Scientist: The target is a bacterial multi-ubiquitin domain-containing protein: MIIHEILIIDIEVYVKENREIPRGHHYLIMVDRQKYKVEQECLTGREILKLAGKNPPERFQLNQRFKGGKVVKVNYDQEVSFVEPGVEKFMTIPLDQTEGGK

The starting minibinder is: QSDEESNEIKKLILKQIRIYKRKKRNGEISSEEAARIIRELKKQFLMIDDPNYDETDYEIDEKTFDKAADAYEAAL

Backbone model:
Amino acid sequence: MIIHEILIIDIEVYVKENREIPRGHHYLIMVDRQKYKVEQECLTGREILKLAGKNPPERFQLNQRFKGGKVVKVNYDQEVSFVEPGVEKFMTIPLDQTEGGK
Amino acid sequence: QSDEESNEIKKLILKQIRIYKRKKRNGEISSEEAARIIRELKKQFLMIDDPNYDETDYEIDEKTFDKAADAYEAAL
Repeated sequence: MIIHEILIIDIEVYVKENREIPRGHHYLIMVDRQKYKVEQECLTGREILKLAGKNPPERFQLNQRFKGGKVVKVNYDQEVSFVEPGVEKFMTIPLDQTEGGK
Repeated sequence: QSDEESNEIKKLILKQIRIYKRKKRNGEISSEEAARIIRELKKQFLMIDDPNYDETDYEIDEKTFDKAADAYEAAL
């Protein structure tokens, strides 16, 4: 039996170096300047926000930044794959709305 | 399509900056807390406006942000 070694893949580093993300590992993703270890290839936007301590997640908007600088919104129920090309990191924006009494 | 999404995110960032500046002015948050939040929002805005923006050093060039924000608003 061959045992495959599980590595911790730093997504930002691999993306910046144009390296293909190997499947079947653990990953470091960056959210708001901190890195978090995930043991899955995908998480939803809500799960990423909870991982990063943004609770309740509905008070934040999650954005993902791709290599080259494009930034797009991640919906709360949207699955995000860390092994797909180009996702460099995540960022959050607090949603403090005046009408919401905040 | 993607340009519109980036513009929506820039608009949201500028809105949140205005909200936190108002909260600071009204005494609803401390100057230190407001500065911390606003600095992070400005950094996010600059990263969208400059895809090669280096974020390893936290320092914000305020003149660069002001110019970028003015250019965005003038293009609306």

Colleague: Every structure and binding outcome here is a computed prediction, with no experimental measurement behind it.

Scientist: Would swapping the starting design for the S6E/K43F/Q44F variant improve our hit against the target?

Colleague: Yes, a predicted improvement. In the binder's first helix, Ser6 only grazes target Val71, whereas Glu6 hydrogen-bonds to its backbone. In the second helix, Phe43 rests against target Arg33, replacing a lysine that puts like charges together. Phe44 gives up glutamine's hydrogen bond to the target's Thr92 backbone, but keeps Met91 and adds Asn63, Val71 and Ile93. Less repulsion and better hydrophobic coverage are plausible reasons, though no mutation can take individual credit. This design becomes the incumbent.

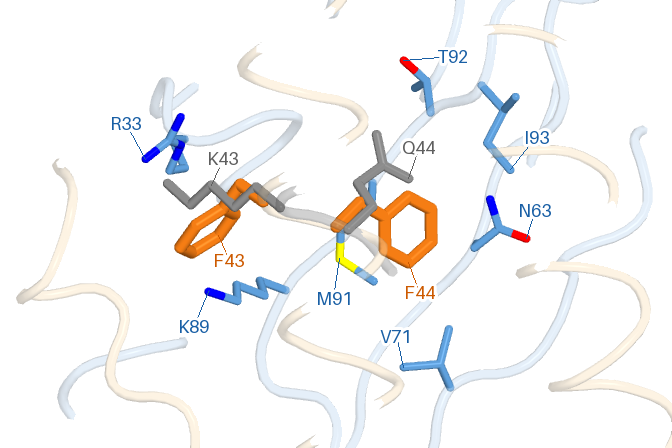
Q44F and K43F, with old side chains gray, new ones orange, and target residues including Arg33, Val71, Met91 and Ile93 blue. The close-ups each come from a single predicted structure, whose polar contacts are dashed; the text follows the consensus of the predictions, so the two can differ.

Scientist: Does E55D help or hurt?

Colleague: It helps, by prediction. Either acid at this binder loop position forms a salt bridge with target Lys89. The shorter aspartate also lies against target Arg33 and makes a backbone hydrogen bond to it. Binder Asp57 gains a backbone bond to that arginine too, while binder Tyr58 loses contact with it. The loop seems to settle more favorably there, and E55D is kept.

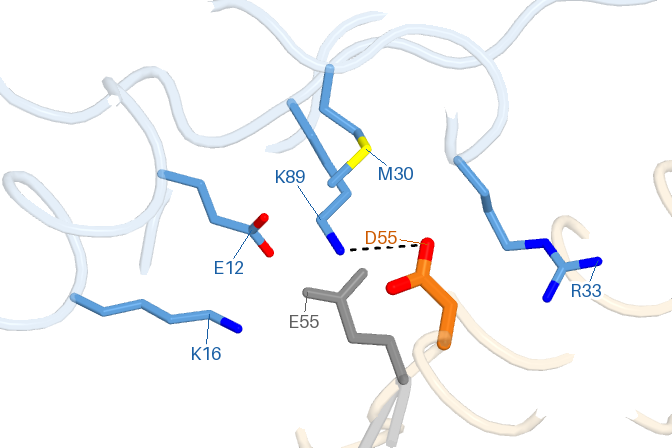
E55D with target Glu12, Arg33 and Lys89.

Scientist: How does E5H alter the way the binder recognises the target?

Colleague: Predicted recognition worsens. Glu5, in the binder's first helix, sits against target Val72 and hydrogen-bonds to the backbone of target Lys73. Histidine does neither and only brushes target Val71, so it probably cannot match the carboxylate's reach and bonding geometry. Binder Asp55 also loses its backbone bond to target Arg33. The incumbent stays.

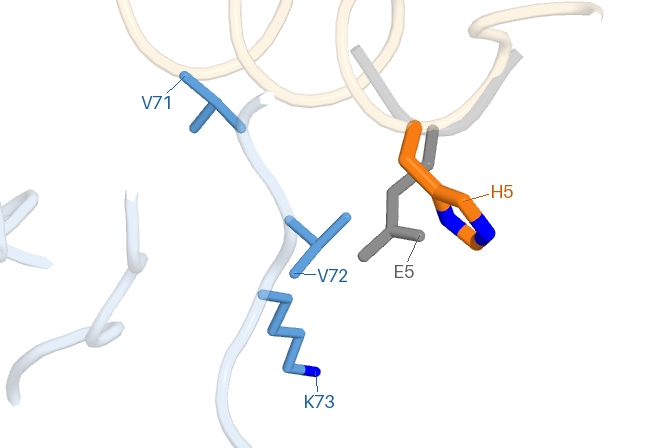
E5H with target Val71, Val72 and Lys73.

Scientist: Good or bad for binding: E28D?

Colleague: Neither, as modelled. This binder loop residue has no lasting contact with the target as glutamate or aspartate. Shortening it while preserving its charge apparently matters little, and the incumbent keeps Glu28.

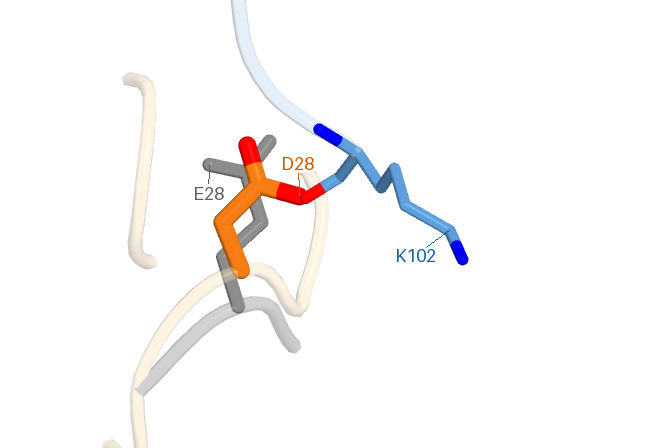
E28D with target Lys102.

Scientist: Does the E6R/F44N variant enhance binding to the target?

Colleague: No, it reduces predicted binding. Binder Arg6 bonds to the backbone of target Gly69, abandoning glutamate's hold on target Val71. Binder Asn44 behaves like the original glutamine, touching the target's Met91 and bonding to its Thr92 backbone, but missing Asn63, Val71 and Ile93. Binder Gln16 and Leu41 also come away from target Ile93. Thinner hydrophobic packing may be the cost, although the mutations' effects cannot be separated. Neither is kept.

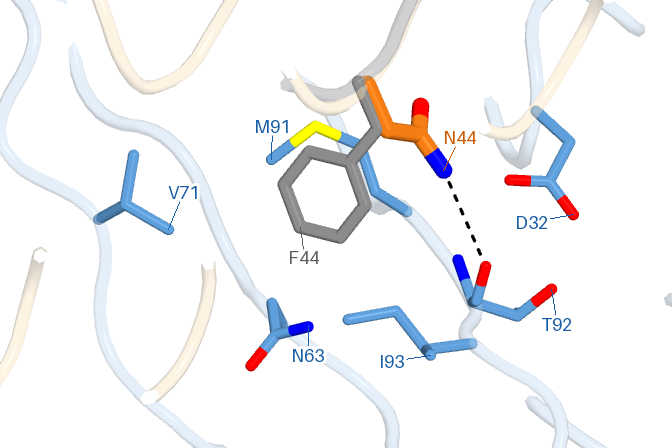
F44N with target Asn63, Val71, Met91, Thr92 and Ile93.

Scientist: Would trading the incumbent for Y58E/Y72F improve our hit?

Colleague: Yes, the calculations show an improvement. Binder position 58 is in a loop and 72 is in the third helix, and neither holds a steady target contact before or after. One mutation adds a negative charge and the other removes a hydroxyl, but the contacts don't explain the gain. Both pass into the incumbent.

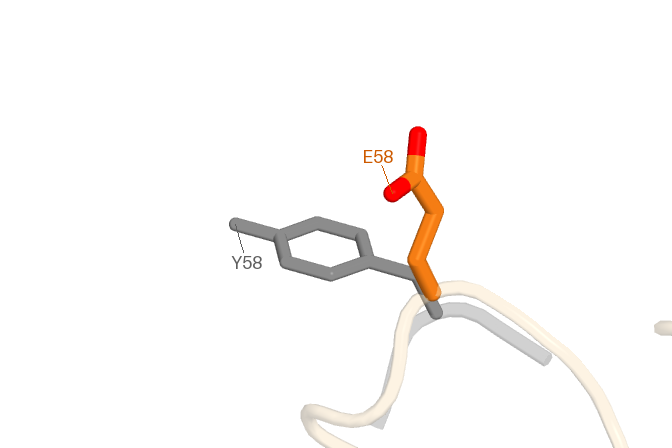
Y58E, with no target residue close enough to draw.

Scientist: Does I9S/K23Y/L41Y help or hurt?

Colleague: It is predicted to hurt badly. In the binder's first helix, Ser9 replaces isoleucine's glancing contacts with a hydrogen bond to target Gln61, while Tyr23 forfeits lysine's salt bridge to target Asp96. In the second, Tyr41 loses leucine's packing against target Ile93 and Pro94. The binder shifts: its Lys15 and Gln16 bond to target Gln97, but its Glu5 and Glu6 lose their bonds to the target backbone. The new bonds apparently cannot repay those losses, and the incumbent stands.

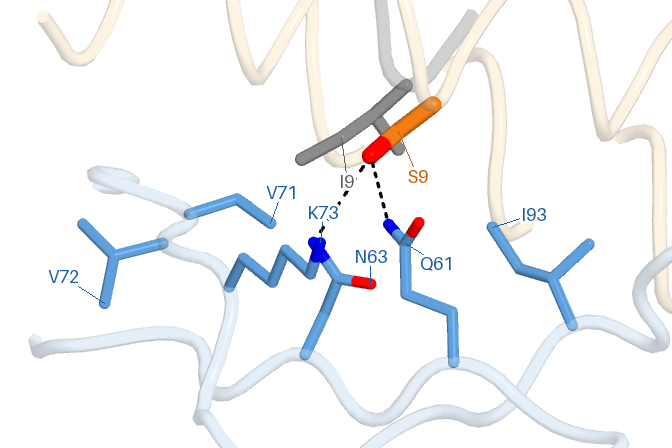
I9S with target Gln61, Asn63, Val71 and Ile93.

Scientist: What does Q16Y/I37Y do to recognition of the target?

Colleague: Recognition worsens in the model. Tyr16, in the binder's first helix, retains glutamine's bond to the target Asp96 backbone and most of its packing, but loses target Pro94. Tyr37, in the second helix, leans on that proline, which isoleucine only skims, and binder Tyr20 gains a bond to the proline's backbone. These contacts don't readily account for the decline. Both mutations are dropped.

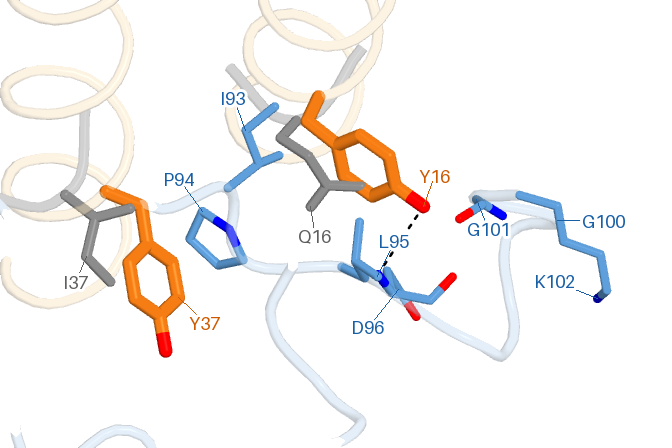
Q16Y and I37Y with target Ile93, Pro94, Leu95 and Asp96.

Scientist: And E28D on the present incumbent: good or bad for binding?

Colleague: Neither good nor bad, according to the prediction. With Y58E/Y72F now in place, this binder loop position still makes no stable contact with either acid. Glu28 remains.

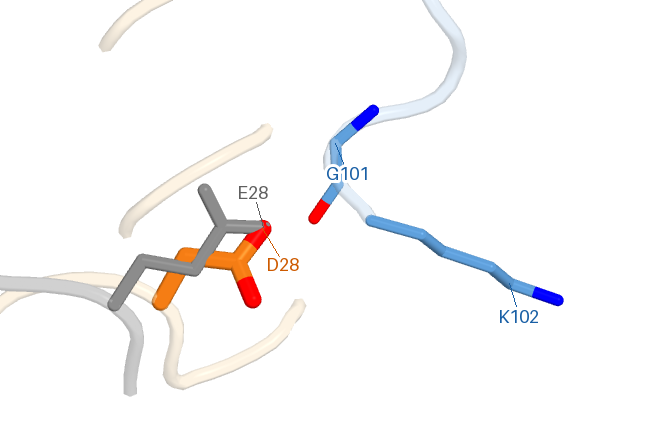
E28D with target Gly101 and Lys102.

Scientist: Does the E40K variant enhance binding?

Colleague: No, binding is expected to weaken. Glu40, in the binder's second helix, forms a salt bridge with target Arg33. Lysine cannot pair with an arginine and scarcely reaches target Asp32. Packing also lapses between binder Asp55 and target Arg33, and between binder Leu41 and target Pro94. The lost charge pair is the likeliest cause, and Glu40 stays.

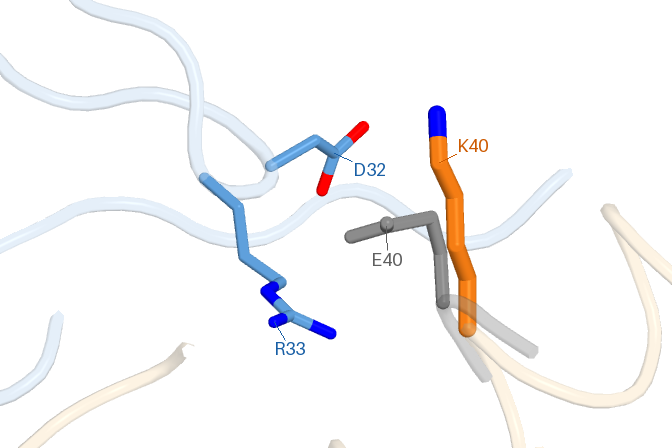
E40K with target Asp32 and Arg33.

Scientist: Would replacing the incumbent with F43R/P51D give us a better hit?

Colleague: No, a predicted setback. Binder Arg43 still lies against target Arg33, but brings a positive charge where phenylalanine has none. In the binder's loop, Asp51 preserves proline's backbone hydrogen bond to target Arg65, which also gains contacts from binder Met47 and Asp50. Repulsion at position 43 is a reasonable suspect, though losing the rigid proline could matter too. The incumbent is unchanged.

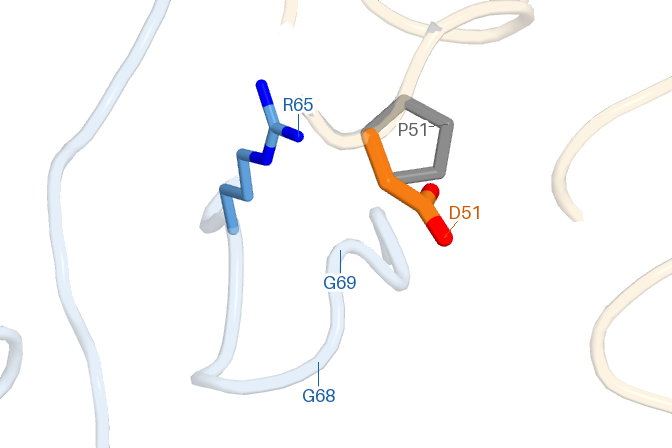
P51D with target Arg65, Gly68 and Gly69.

Scientist: Does I13M/Y20W/D55E help or hurt?

Colleague: It hurts predicted binding a great deal. In the binder's first helix, Met13 meets target Ile93 just as isoleucine does. Trp20, lacking tyrosine's hydroxyl, loses the hydrogen bond to target Asp96 and hardly meets target Pro94. Binder Glu55 keeps the salt bridge to the target's Lys89 but lets go of Arg33, and lies near Glu88 as well as Glu12, both like charges. That reverses an earlier favorable mutation, so it probably contributes, but its share is unknown. None is retained.

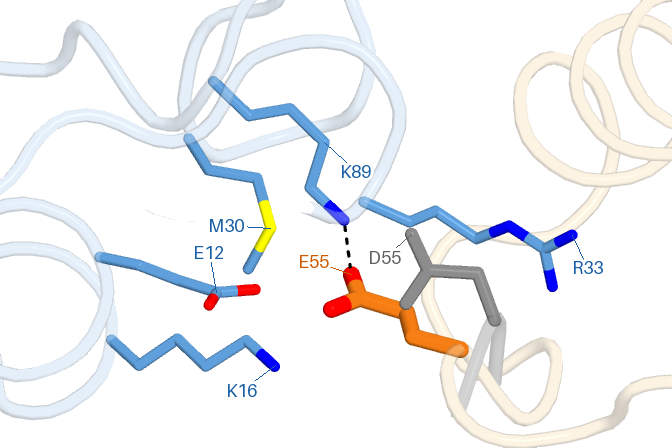
D55E with target Glu12, Arg33 and Lys89.

Scientist: How does I9A/F44N/P51D alter recognition?

Colleague: Computed recognition worsens sharply. Binder Ala9, like isoleucine, makes only faint contact. Binder Asn44 hydrogen-bonds to the target's Asp32 and Thr92 and keeps Met91, but surrenders Asn63, Val71 and Ile93. Binder Asp51 exchanges the bond to target Arg65 for contact with target Gly68 and Gly69. As in the other F44N design, binder Gln16 and Leu41 leave target Ile93, suggesting that the phenylalanine supports the surrounding packing, though neither design isolates it. The incumbent holds.

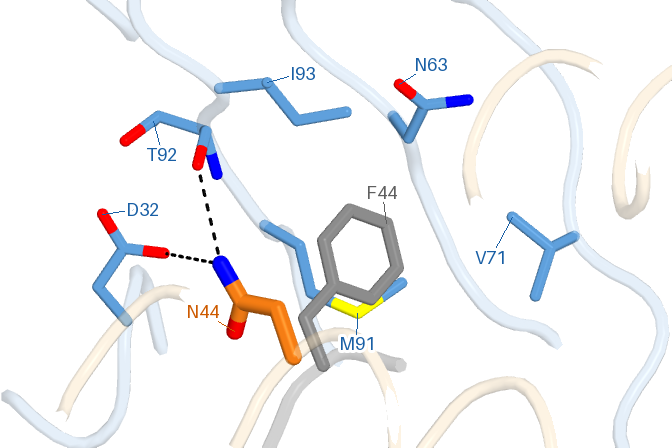
F44N with target Asp32, Val71, Met91, Thr92 and Ile93.

Scientist: Is D49H good or bad for binding?

Colleague: Neither, in the prediction. Position 49, late in the binder's second helix, doesn't engage the target consistently with either side chain, which may be why its negative charge is dispensable. The mutation isn't adopted.

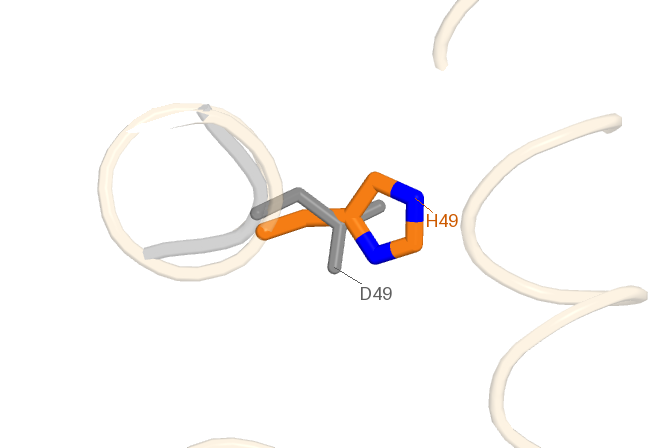
D49H, with no target residue near enough to show.

Scientist: Does S31K enhance binding?

Colleague: No, modelled binding is essentially unaltered. Neither serine nor lysine at this position in the binder's second helix finds a steady partner on the target, so the added charge presumably has little to act on. Ser31 stays.

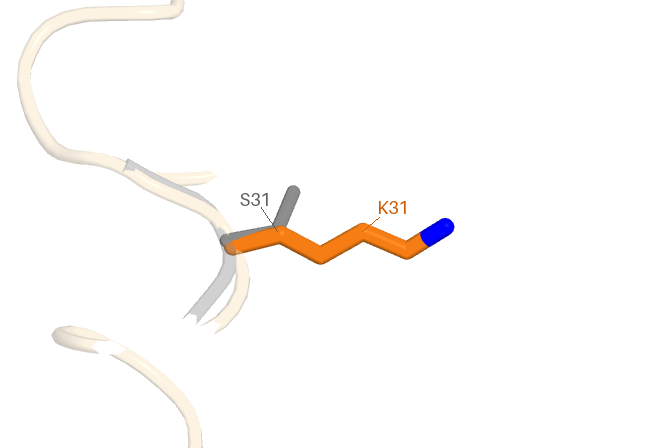
S31K, with no target residue within drawing range.

Scientist: Would swapping the incumbent for S2K/F43L improve our hit?

Colleague: No, it is a computed setback. Ser2, at the start of the binder's first helix, touches target Lys70, and lysine loses that contact, perhaps through charge repulsion. Binder Leu43 only grazes target Arg33, and binder Asp57 loses its backbone bond to that residue. A flat aromatic ring may suit arginine better than a branched aliphatic chain does, but either mutation could be responsible. Neither is carried forward.

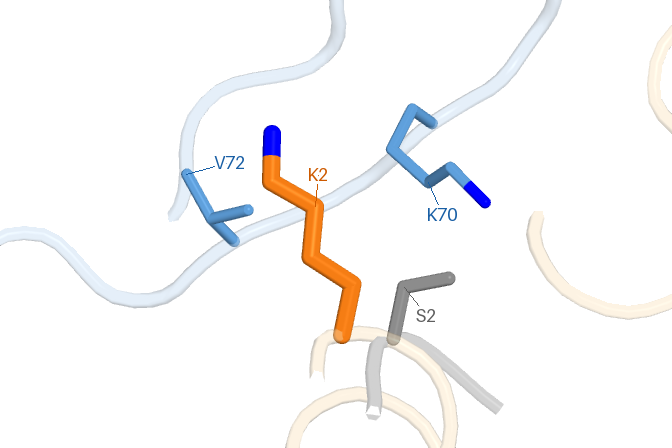
S2K with target Lys70 and Val72.

Scientist: Which design is best overall?

Colleague: The incumbent, carrying S6E/K43F/Q44F/E55D/Y58E/Y72F. It is predicted to bind far better than the start, with a confidently modelled interface. Its sequence is: QSDEEENEIKKLILKQIRIYKRKKRNGEISSEEAARIIRELKFFFLMIDDPNYDDTDEEIDEKTFDKAADAFEAAL

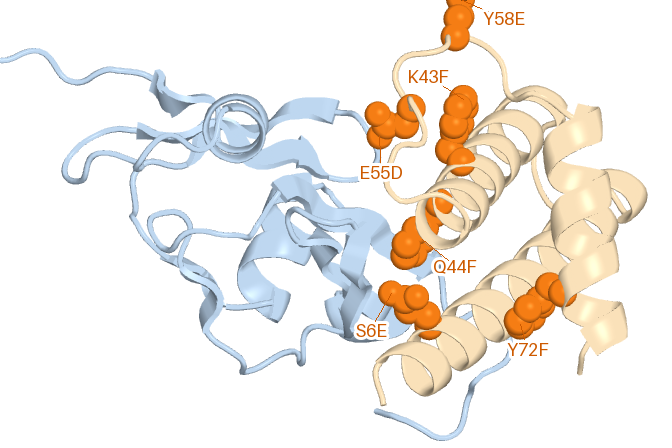
The whole final complex, with the target pale blue, the binder pale orange, and side chains that differ from the start as orange spheres.

Scientist: So what does this target want from a binder?

Colleague: The predictions favor hydrophobic cover over the target's Val71, Met91, Ile93 and Pro94, supplied by binder Phe44 together with Leu12, Ile13 and Leu41. Polar contacts flank that patch. On one side, binder glutamates at 5 and 6 bond to the backbone of the target strand bearing Val71 and Lys73. On the other, binder Gln16, Tyr20 and Lys23 hold target Asp96 through hydrogen bonds and a salt bridge.

Around target Arg33, they favor an acid at binder position 40, an aromatic ring at 43, and aspartate over glutamate at 55, which also pairs with target Lys89. The preferences at binder positions 5, 40 and 55 rest on single mutations, while the others are inferred from combinations and contacts.

They argue against positive charges facing target Arg33 and against polar amides at binder position 44, even when those make hydrogen bonds. Designs that put bulkier aromatics beside the target's Ile93 to Asp96 stretch also fare worse, so the predictions favor keeping the side chains already fitted there.